Designing a minibinder against an actinomycete GDSL hydrolase

The target was a GDSL hydrolase from Actinomycetes.

Target sequence: MNPADDFFAESSDSEVLPLSTAVELLRGSDWRRFAVFGDSLSLGVGDATPGYRELGWPDRLARVLWELDPEMRYLNTAQIGATTTQALQTQRQQIDSFRPDLLHLNSGANDIMRRQLDWDDIESKLRAMWQWAARTGAQLSVFTLGRAFVIPKIEDWTSRITRLNELTRNLATEFNAALGEAWDHPLNNRAELLSQDRIHFSTSGQAVLASLIVQALADRLNQPSVPKGLSIR

Starting binder sequence: MTEEEKKELRKKLKEFLKYFKDVKSAEEIYEIYKKVIKQLPEYAKDVAIALYFAIRLMFDDGNGKLDLDELEKTIDELLD

Co-folded model of the target and the binder:
Amino acid sequence: MNPADDFFAESSDSEVLPLSTAVELLRGSDWRRFAVFGDSLSLGVGDATPGYRELGWPDRLARVLWELDPEMRYLNTAQIGATTTQALQTQRQQIDSFRPDLLHLNSGANDIMRRQLDWDDIESKLRAMWQWAARTGAQLSVFTLGRAFVIPKIEDWTSRITRLNELTRNLATEFNAALGEAWDHPLNNRAELLSQDRIHFSTSGQAVLASLIVQALADRLNQPSVPKGLSIR
Amino acid sequence: MTEEEKKELRKKLKEFLKYFKDVKSAEEIYEIYKKVIKQLPEYAKDVAIALYFAIRLMFDDGNGKLDLDELEKTIDELLD
């Protein structure tokens, strides 16, 4: 640790992977074209935390990949407030043209922030998104929503977020995605986790989330082929 | 929250509703909310979050239309 490091809090944070460690974990990956799809959670929106780099989680992952390959290409099409249908309508063509070999996708949070839910429709749209993502041929990644994400005006919120997370876990397994498991992660207990909007992670939470995703990707680099019996379609 | 704090917050939140009058997207709603919550004291932020989601639910369910009179009633209910 460099004593003159303006990011001393980050450098001392045991839940944040140092850049060199993250680079070593992903050494041997061949990812040259990293794309990010979805909503504000994929976009990495959040307030600065003193002592932490002002980078959202996807920019942090891009930084690691650039250390591995300076010619790595990076595209983030995510939009604040996008439902799964909206994301597919506005982002799919640009990502298809980009031809990613690493594609992160989070969606559904805005789909479940409604008065009435049609879960068959939500699941169908999520499945369509995952089927499209798989057809790109990219390594996929996703994270579950943390339990710190609470919406007090929605009476059944815990039921909704739990069900969305189970759909996410099941789809991640089916499509052989790297899964960042945030639901019960210690990051949920950080006093500074949330931005002033009390919705999005601050940059310290973004740093922890990026570390979680790097670890999930590293685990995928060592895994065998797609699990038996799964259909990509 | 004291009664005087409730009275002051009610006034502020009702004034802030004017910024949502002509929003066209969930992103615009969020950007306005982000500015509003920064101007509020800590004791008011739970109410502001609840109002934000009430606005989002009305917008999302109502084909992009907001009823500001109904939202004023929502503010009163949140501060009861």
């Amino acid at each position: 640790m460099n004593p003159a490091d303006d990011f001393f809090a980050e450098s001392s944070d045991s839940e944040v992977l140092p850049l060199s460690t993250a680079v070593e974990l992903l050494r041997g990956s061949d990812w040259r074209r990293f794309a990010v799809f979805g909503d504000s959670l994929s976009l990495g929106v959040g307030d600065a935390t003193p002592g932490y780099r002002e980078l959202g989680w996807p920019d942090r992952l891009a930084r690691v990949l650039w250390e591995l390959d300076p010619e790595m290409r990076y595209l983030n099409t995510a939009q604040i407030g996008a439902t799964t249908t909206q994301a597919l309508q506005t982002q799919r063509q640009q990502i298809d043209s980009f031809r990613p070999d690493l594609l992160h996708l989070n969606s559904g949070a805005n789909d479940i922030m409604r008065r009435q839910l049609d879960w068959d429709d939500i699941e169908s749209k999520l499945r369509a998104m995952w089927q499209w993502a798989a057809r790109t041929g990219a390594q996929l990644s996703v994270f579950t929503l943390g339990r710190a994400f609470v919406i007090p005006k929605i009476e059944d919120w815990t039921s909704r977020i739990t069900r969305l997370n189970e759909l996410t876990r099941n789809l991640a397994t089916e499509f052989n995605a790297a899964l960042g498991e945030a639901w019960d992660h210690p990051l949920n207990n950080r006093a500074e986790l949330l931005s002033q909007d009390r919705i999005h992670f601050s940059t310290s939470g973004q740093a922890v989330l990026a570390s979680l995703i790097v670890q999930a990707l590293a685990d995928r680099l060592n895994q065998p082929s797609v699990p038996k019996g799964l259909s990509i379609r | 929250m004291t009664e005087e704090e409730k009275k002051e917050l009610r006034k502020k939140l009702k004034e802030f509703l004017k910024y949502f009058k002509d929003v066209k997207s969930a992103e615009e709603i969020y950007e306005i909310y982000k500015k509003v919550i920064k101007q509020l004291p800590e004791y008011a932020k739970d109410v502001a979050i609840a109002l934000y989601f009430a606005i989002r639910l009305m917008f999302d369910d109502g084909n992009g239309k907001l009823d500001l009179d109904e939202l004023e009633k929502t503010i009163d209910e949140l501060l009861d």

All structures and binding effects described here were computed, and none was measured.

Variant 1. Glutamate 42 to tryptophan and aspartate 61 to tyrosine, both in binder helix 3, gave a far poorer predicted binder than the starting design, which remained the current lead. Glu42 had formed a salt bridge with target Arg198, while Asp61 had only grazed target Arg114 and Arg115. The variant could not be placed reliably on the target. Trading acids for bulky aromatics near arginines may have been costly, but neither edit was isolated.

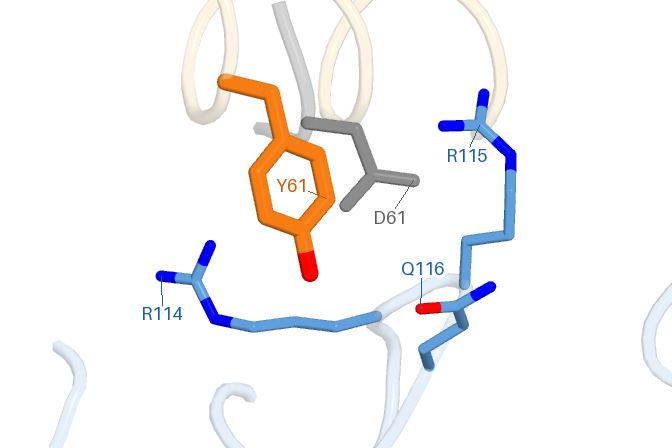
Aspartate 61 to tyrosine, with the old side chain gray, the new one orange, and target Arg114, Arg115 and Gln116 blue. Each close-up shows one of several predicted models, with close polar atoms joined by dashes; the description keeps to bonds found in a majority of the models.

Variant 2. Tyrosine 33 to proline in helix 2, with leucine 57 to glutamate in helix 3, made a poorer predicted binder and was set aside. Tyr33 had packed against target Asp197 and hydrogen-bonded to its backbone, whereas proline, which tends to disrupt helices, made no lasting contact. Glu57 kept leucine's contact with target Arg114 and added a salt bridge and backbone hydrogen bond to Arg115. The loss at position 33 plausibly outweighed those gains.

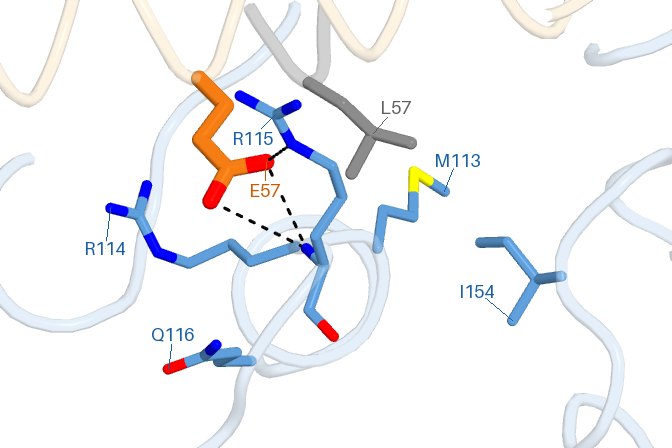
Leucine 57 to glutamate, beside target Met113, Arg114 and Arg115.

Variant 3. Lysine 45 to tyrosine in helix 3 and threonine 74 to valine in helix 4 produced a better predicted binder, which became the current lead. Lys45 had rested against target Arg198. Tyrosine kept that contact without the like charge, and also packed against and hydrogen-bonded to target Gln196. Position 74 had no stable target contact before or after. The contacts pointed toward Tyr45, though the credit belonged to the pair.

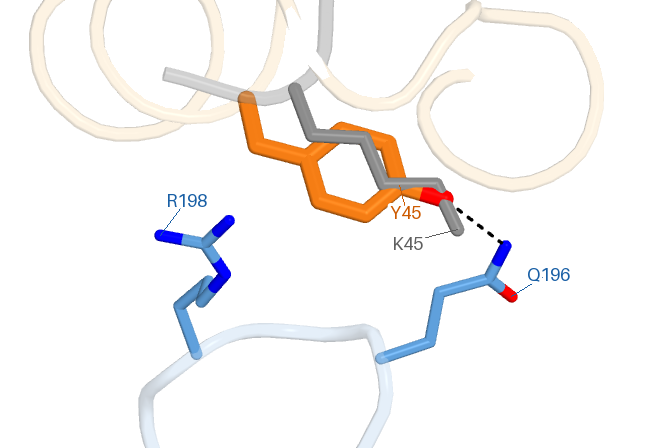
Lysine 45 to tyrosine, with target Gln196 and Arg198.

Variant 4. With tyrosine 33 to lysine in helix 2, the design was a poorer predicted binder than the current lead and was dropped. Lysine formed a salt bridge with target Asp197 but gave up the hydrogen bond to its backbone. Nearby, binder Tyr30 lost its hydrogen bonds to target Asp197 and His200. The new charge pair apparently could not replace that network.

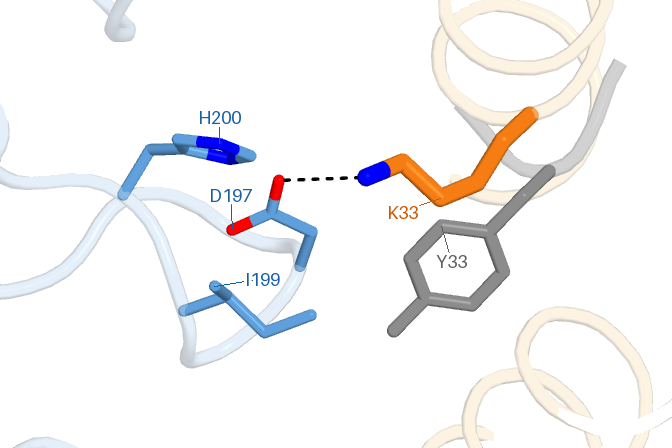
Tyrosine 33 to lysine, near target Asp197, Ile199 and His200.

Variant 5. Leucine 78 to valine in helix 4 left predicted binding about the same, so the current lead stood. The shorter side chain lost leucine's packing against target Lys153, while binder Phe53 gained contact with target Pro152. Either the lost contact mattered little or the new one offset it.

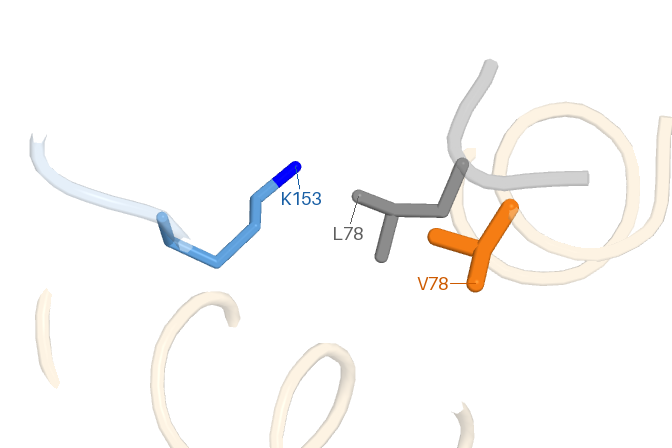
Leucine 78 to valine, beside target Lys153.

Variant 6. Tyrosine 33 to tryptophan in helix 2 and glutamate 42 to aspartate in helix 3 yielded a poorer predicted binder, and neither was kept. Tryptophan lay against target Asp197 and Ile199 but lacked tyrosine's hydrogen bond to the Asp197 backbone. Glu42 had no persistent contact in the current lead, and aspartate only brushed target Arg198. The missing hydrogen bond was a plausible cause, since proline and lysine had also removed it.

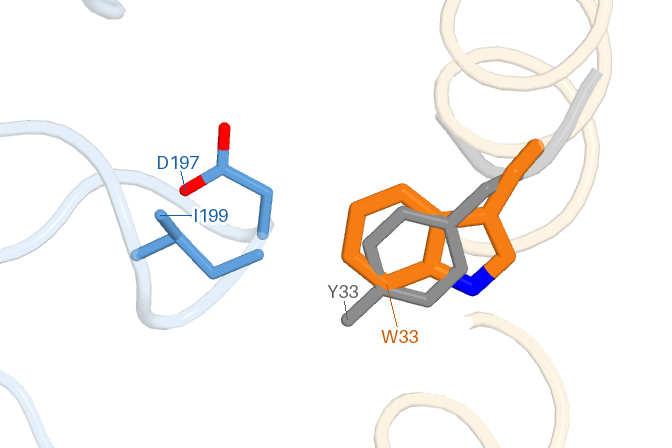
Tyrosine 33 to tryptophan, with target Asp197 and Ile199.

Variant 7. Leucine 57 to glutamate in helix 3, this time alone, gave a better predicted binder and was carried into the current lead. Leucine had packed against target Met113 and Arg114. Glutamate stayed against Arg114, formed a salt bridge with it and hydrogen-bonded to the backbone of target Arg115. An acid appeared to suit this basic loop, which suggested that proline had been the liability in variant 2.

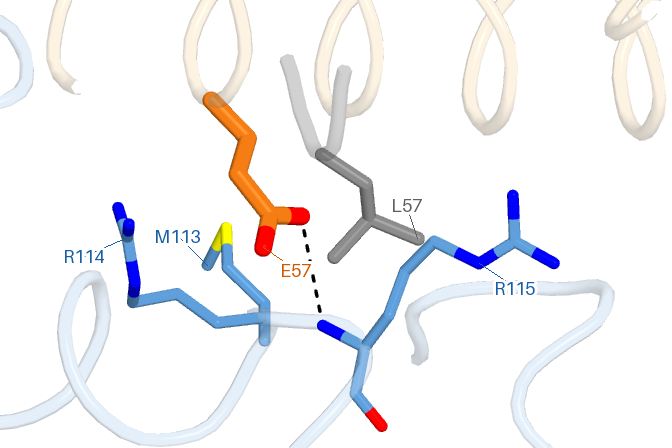
Leucine 57 to glutamate, next to target Met113, Arg114 and Arg115.

Variant 8. Aspartate 61 to glutamate in helix 3 and glutamate 77 to alanine in helix 4 made no clear difference to predicted binding and were not adopted. Position 77 lost a glancing contact with target Arg115. Binder positions 61 and 57 both lost salt bridges to target Arg114, but binder Asp60 formed one, perhaps compensating.

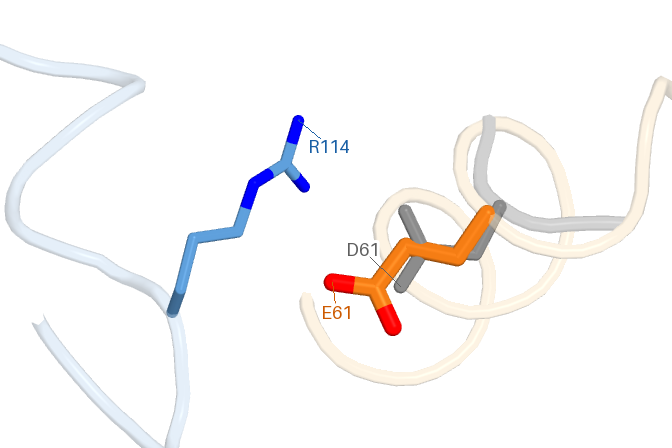
Aspartate 61 to glutamate, beside target Arg114.

Variant 9. Aspartate 61 to asparagine in helix 3, paired with valine 74 to tyrosine in helix 4, gave a comparable predicted binder, leaving the current lead in place. Binder Asp60 again took over the pairing with target Arg114 from binder positions 61 and 57, suggesting that neighboring acids could share this role. Tyr74, like valine, scarcely reached target Arg115.

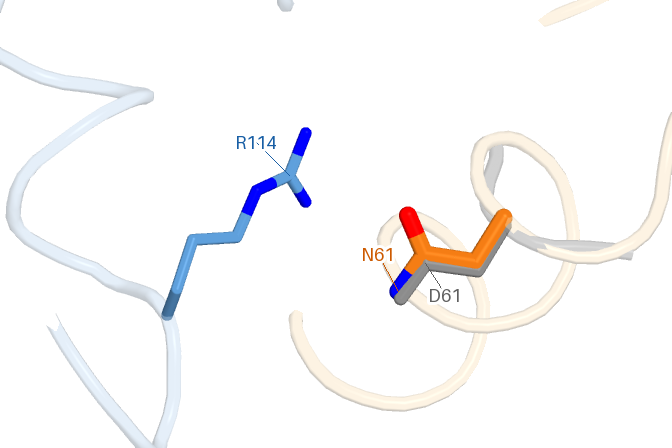
Aspartate 61 to asparagine, near target Arg114.

Variant 10. Alanine 50 to leucine and glutamate 57 to lysine, both in helix 3, made a much poorer predicted binder and were discarded. Leucine extended alanine's contact with target Lys153 to Ile151 and Ile154. Lys57 lost the salt bridge to target Arg114 and the backbone hydrogen bond to Arg115, and placed a positive charge beside Arg114. Repulsion was a likely contributor, although crowding at position 50 could not be excluded.

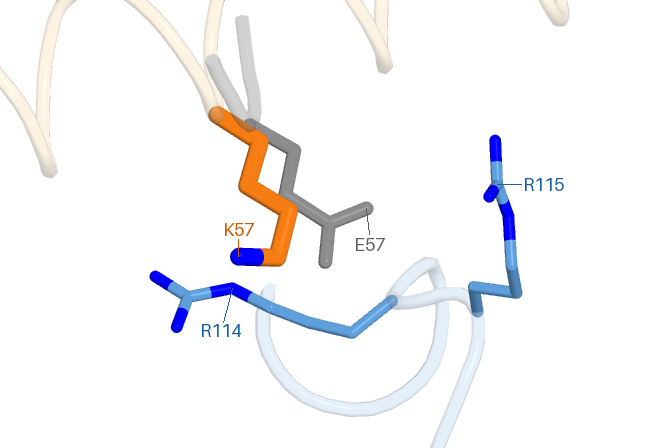
Glutamate 57 to lysine, with target Arg114 and Arg115.

Variant 11. Alanine 26 to glycine in helix 2 and isoleucine 49 to valine in helix 3 resulted in a better predicted binder, and both entered the current lead. Glycine lost alanine's faint contact with target Ile80. Ile49 had touched target Pro152, Arg198 and Ile199, of which valine retained only Ile199. The contacts did not explain the gain, though smaller side chains may have let the helices settle more comfortably.

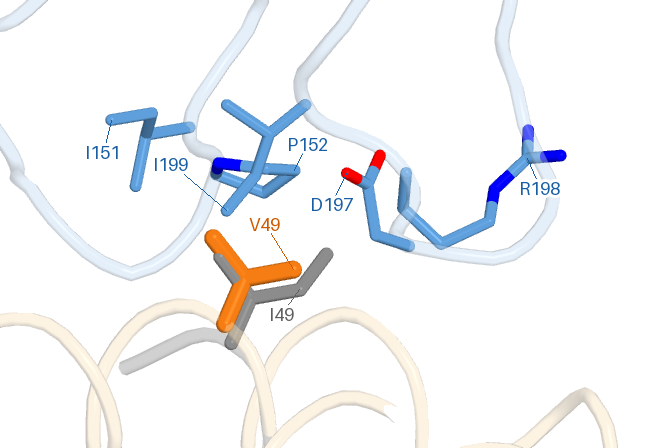
Isoleucine 49 to valine, among target Pro152, Arg198 and Ile199.

Variant 12. After valine 74 to glutamate and leucine 78 to tryptophan in helix 4, predicted binding was essentially unchanged, and the current lead stayed. Glu74 gained a salt bridge to target Arg115, but binder Glu77 lost its own, and binder Glu57 lost its bridge to target Arg114. Trp78 still leaned on target Lys153, without the earlier backbone hydrogen bond. Gains and losses seemed to cancel.

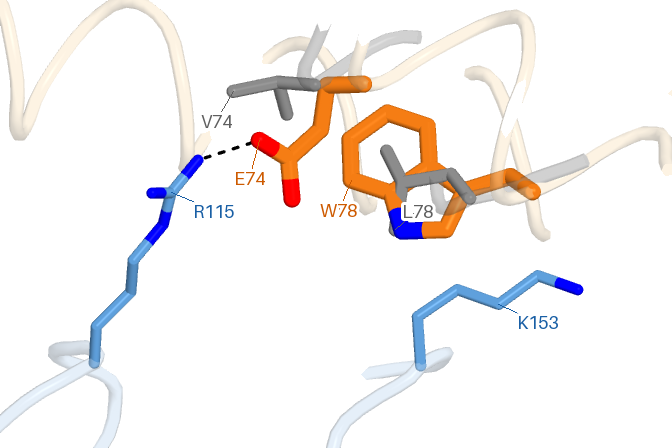
Leucine 78 to tryptophan and valine 74 to glutamate, with target Arg115 and Lys153.

Variant 13. Aspartate 46 to phenylalanine and glutamate 57 to leucine in helix 3 produced a far poorer predicted binder, which was not retained. Position 46 touched target Pro152 with either side chain. Leu57 still lay against target Arg114 and Arg115 but could form neither glutamate's salt bridge nor its hydrogen bond. Binder Arg56 and Asp60 also lost hydrogen bonds to target Ile80 and Gln86, respectively. Removing two acids probably suited this basic surface poorly.

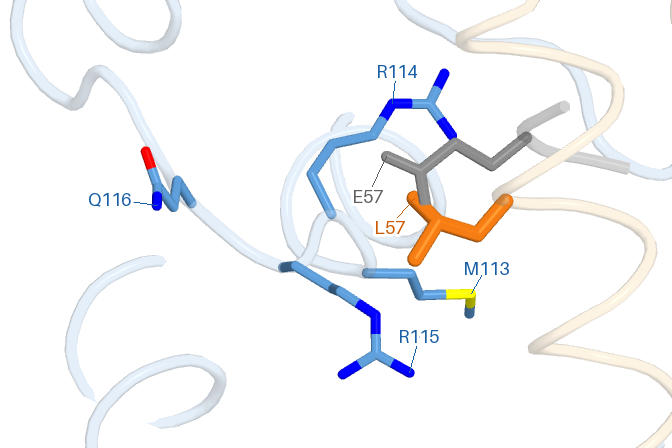
Glutamate 57 to leucine, beside target Met113, Arg114, Arg115 and Gln116.

Variant 14. Phenylalanine 53 to isoleucine with glutamate 57 to glutamine, both in helix 3, was a poorer predicted binder and went no further. Phe53 had spanned target Met113, Ile151 and Ile199, whereas isoleucine met Ile151, Lys153 and Ile154. Gln57 hydrogen-bonded to the target backbone at Met113 instead of Arg115, and the salt bridge disappeared. Losing the ring's reach, the charge or both could have accounted for the decline.

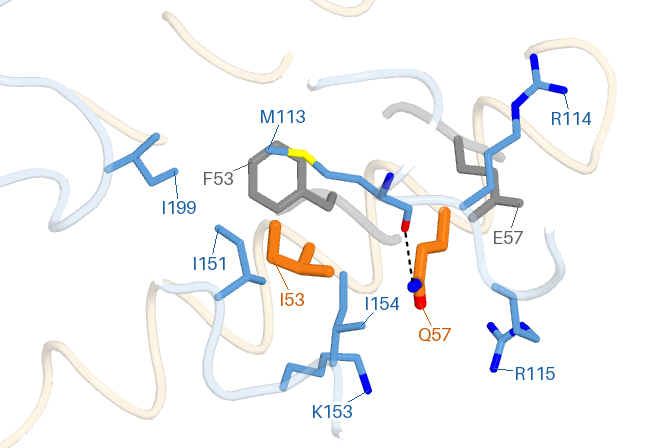
Glutamate 57 to glutamine and phenylalanine 53 to isoleucine, with target Met113, Arg114, Ile151 and Ile199.

Variant 15. Tyrosine 52 to methionine in helix 3 gave a poorer predicted binder, so tyrosine stayed. Its ring had packed against target Ile199, which methionine hardly reached, and binder Ile37 also lost contact with target Arg198. A broad, rigid ring seemed to cover this hydrophobic spot better than a flexible chain.

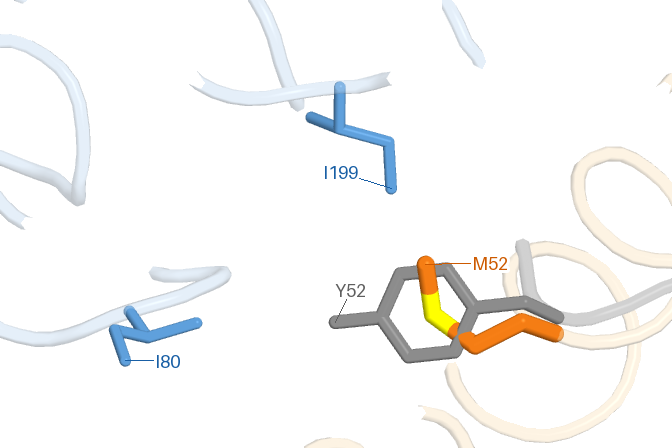
Tyrosine 52 to methionine, near target Ile80 and Ile199.

Variant 16. Aspartate 46 to phenylalanine and tyrosine 52 to phenylalanine in helix 3 made the design a poorer predicted binder, and the current lead was kept. Position 46 still contacted target Pro152 and position 52 still contacted target Ile199, so the contacts offered no explanation. Neither edit could be blamed alone.

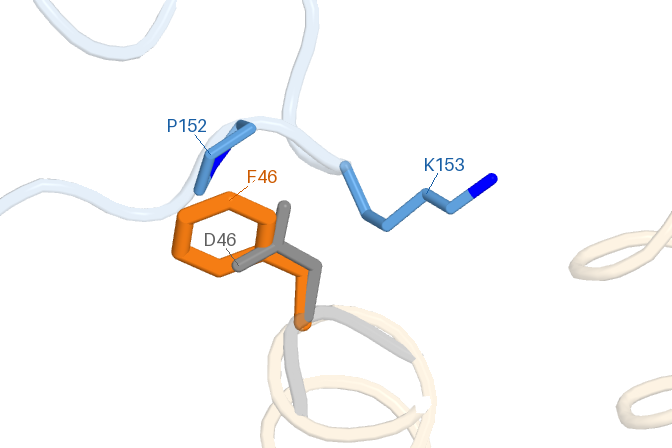
Aspartate 46 to phenylalanine, beside target Pro152 and Lys153.

Variant 17. Glutamate 57 to leucine in helix 3, by itself, yielded a poorer predicted binder and was rejected. Leucine packed against target Met113 and Arg114, but the salt bridge to Arg114 and the hydrogen bond to the Arg115 backbone were gone, mirroring variant 7. The drop was smaller than in variant 13, implying that Phe46 had added to the damage there.

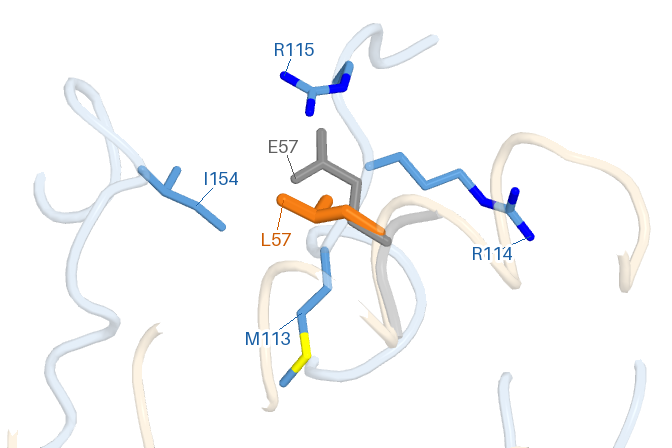
Glutamate 57 to leucine, with the old binder laid onto the new pose beside target Met113, Arg114 and Arg115.

Variant 18. Glutamate 77 to glutamine and leucine 78 to glutamine in helix 4 left predicted binding level with the current lead and were not carried forward. Gln77 lost the salt bridge to target Arg115, while Gln78 preserved both the packing and the backbone hydrogen bond with target Lys153. That salt bridge appeared dispensable.

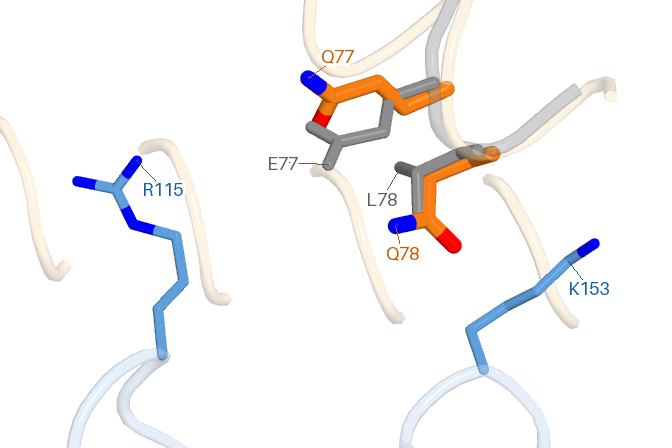
Leucine 78 to glutamine and glutamate 77 to glutamine, with target Arg115 and Lys153.

The best design overall was variant 11, a far better predicted binder than the start, with a confidently modelled interface. It carried alanine 26 to glycine, lysine 45 to tyrosine, isoleucine 49 to valine, leucine 57 to glutamate and threonine 74 to valine.

Final binder sequence: MTEEEKKELRKKLKEFLKYFKDVKSGEEIYEIYKKVIKQLPEYAYDVAVALYFAIREMFDDGNGKLDLDELEKVIDELLD

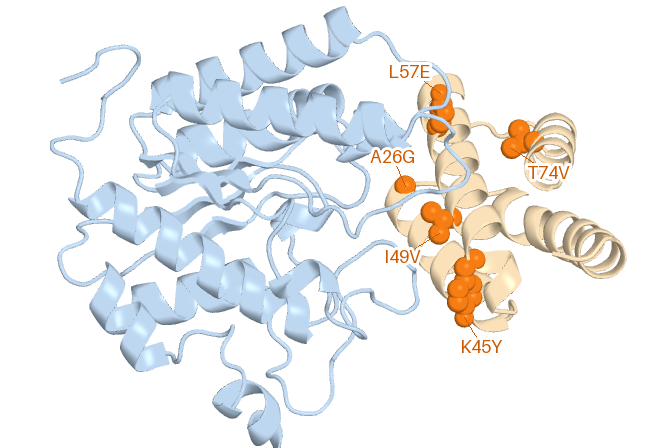
The whole final complex, with the target pale blue, the binder pale orange and the side chains that differ from the start as orange spheres.

Against this target, the predictions favored aromatic packing and well-placed acids on binder helices 2 and 3. The clearest preference was for glutamate at binder position 57, facing target Arg114 and Arg115, with further acid nearby at 60 or 61. Tyrosine was favored at binder position 33, where it joined Tyr30 in hydrogen bonding to target Asp197. The rings of binder Tyr52 and Phe53 covered target Ile199, with Phe53 also reaching target Met113 and Ile151. Binder Arg56, never edited, hydrogen-bonded to the target backbone at Ile80 and Gly81. Binder Tyr45 with Val74, and the smaller Gly26 with Val49, were supported only as pairs, while helix 4 tolerated varied side chains at 74, 77 and 78.

The predictions disfavored replacing binder Tyr33, removing the ring at 52 and placing phenylalanine at 46, as well as the paired bulky aromatics at 42 and 61. Every variant that traded binder Glu57 for a neutral or positive side chain was a poorer predicted binder.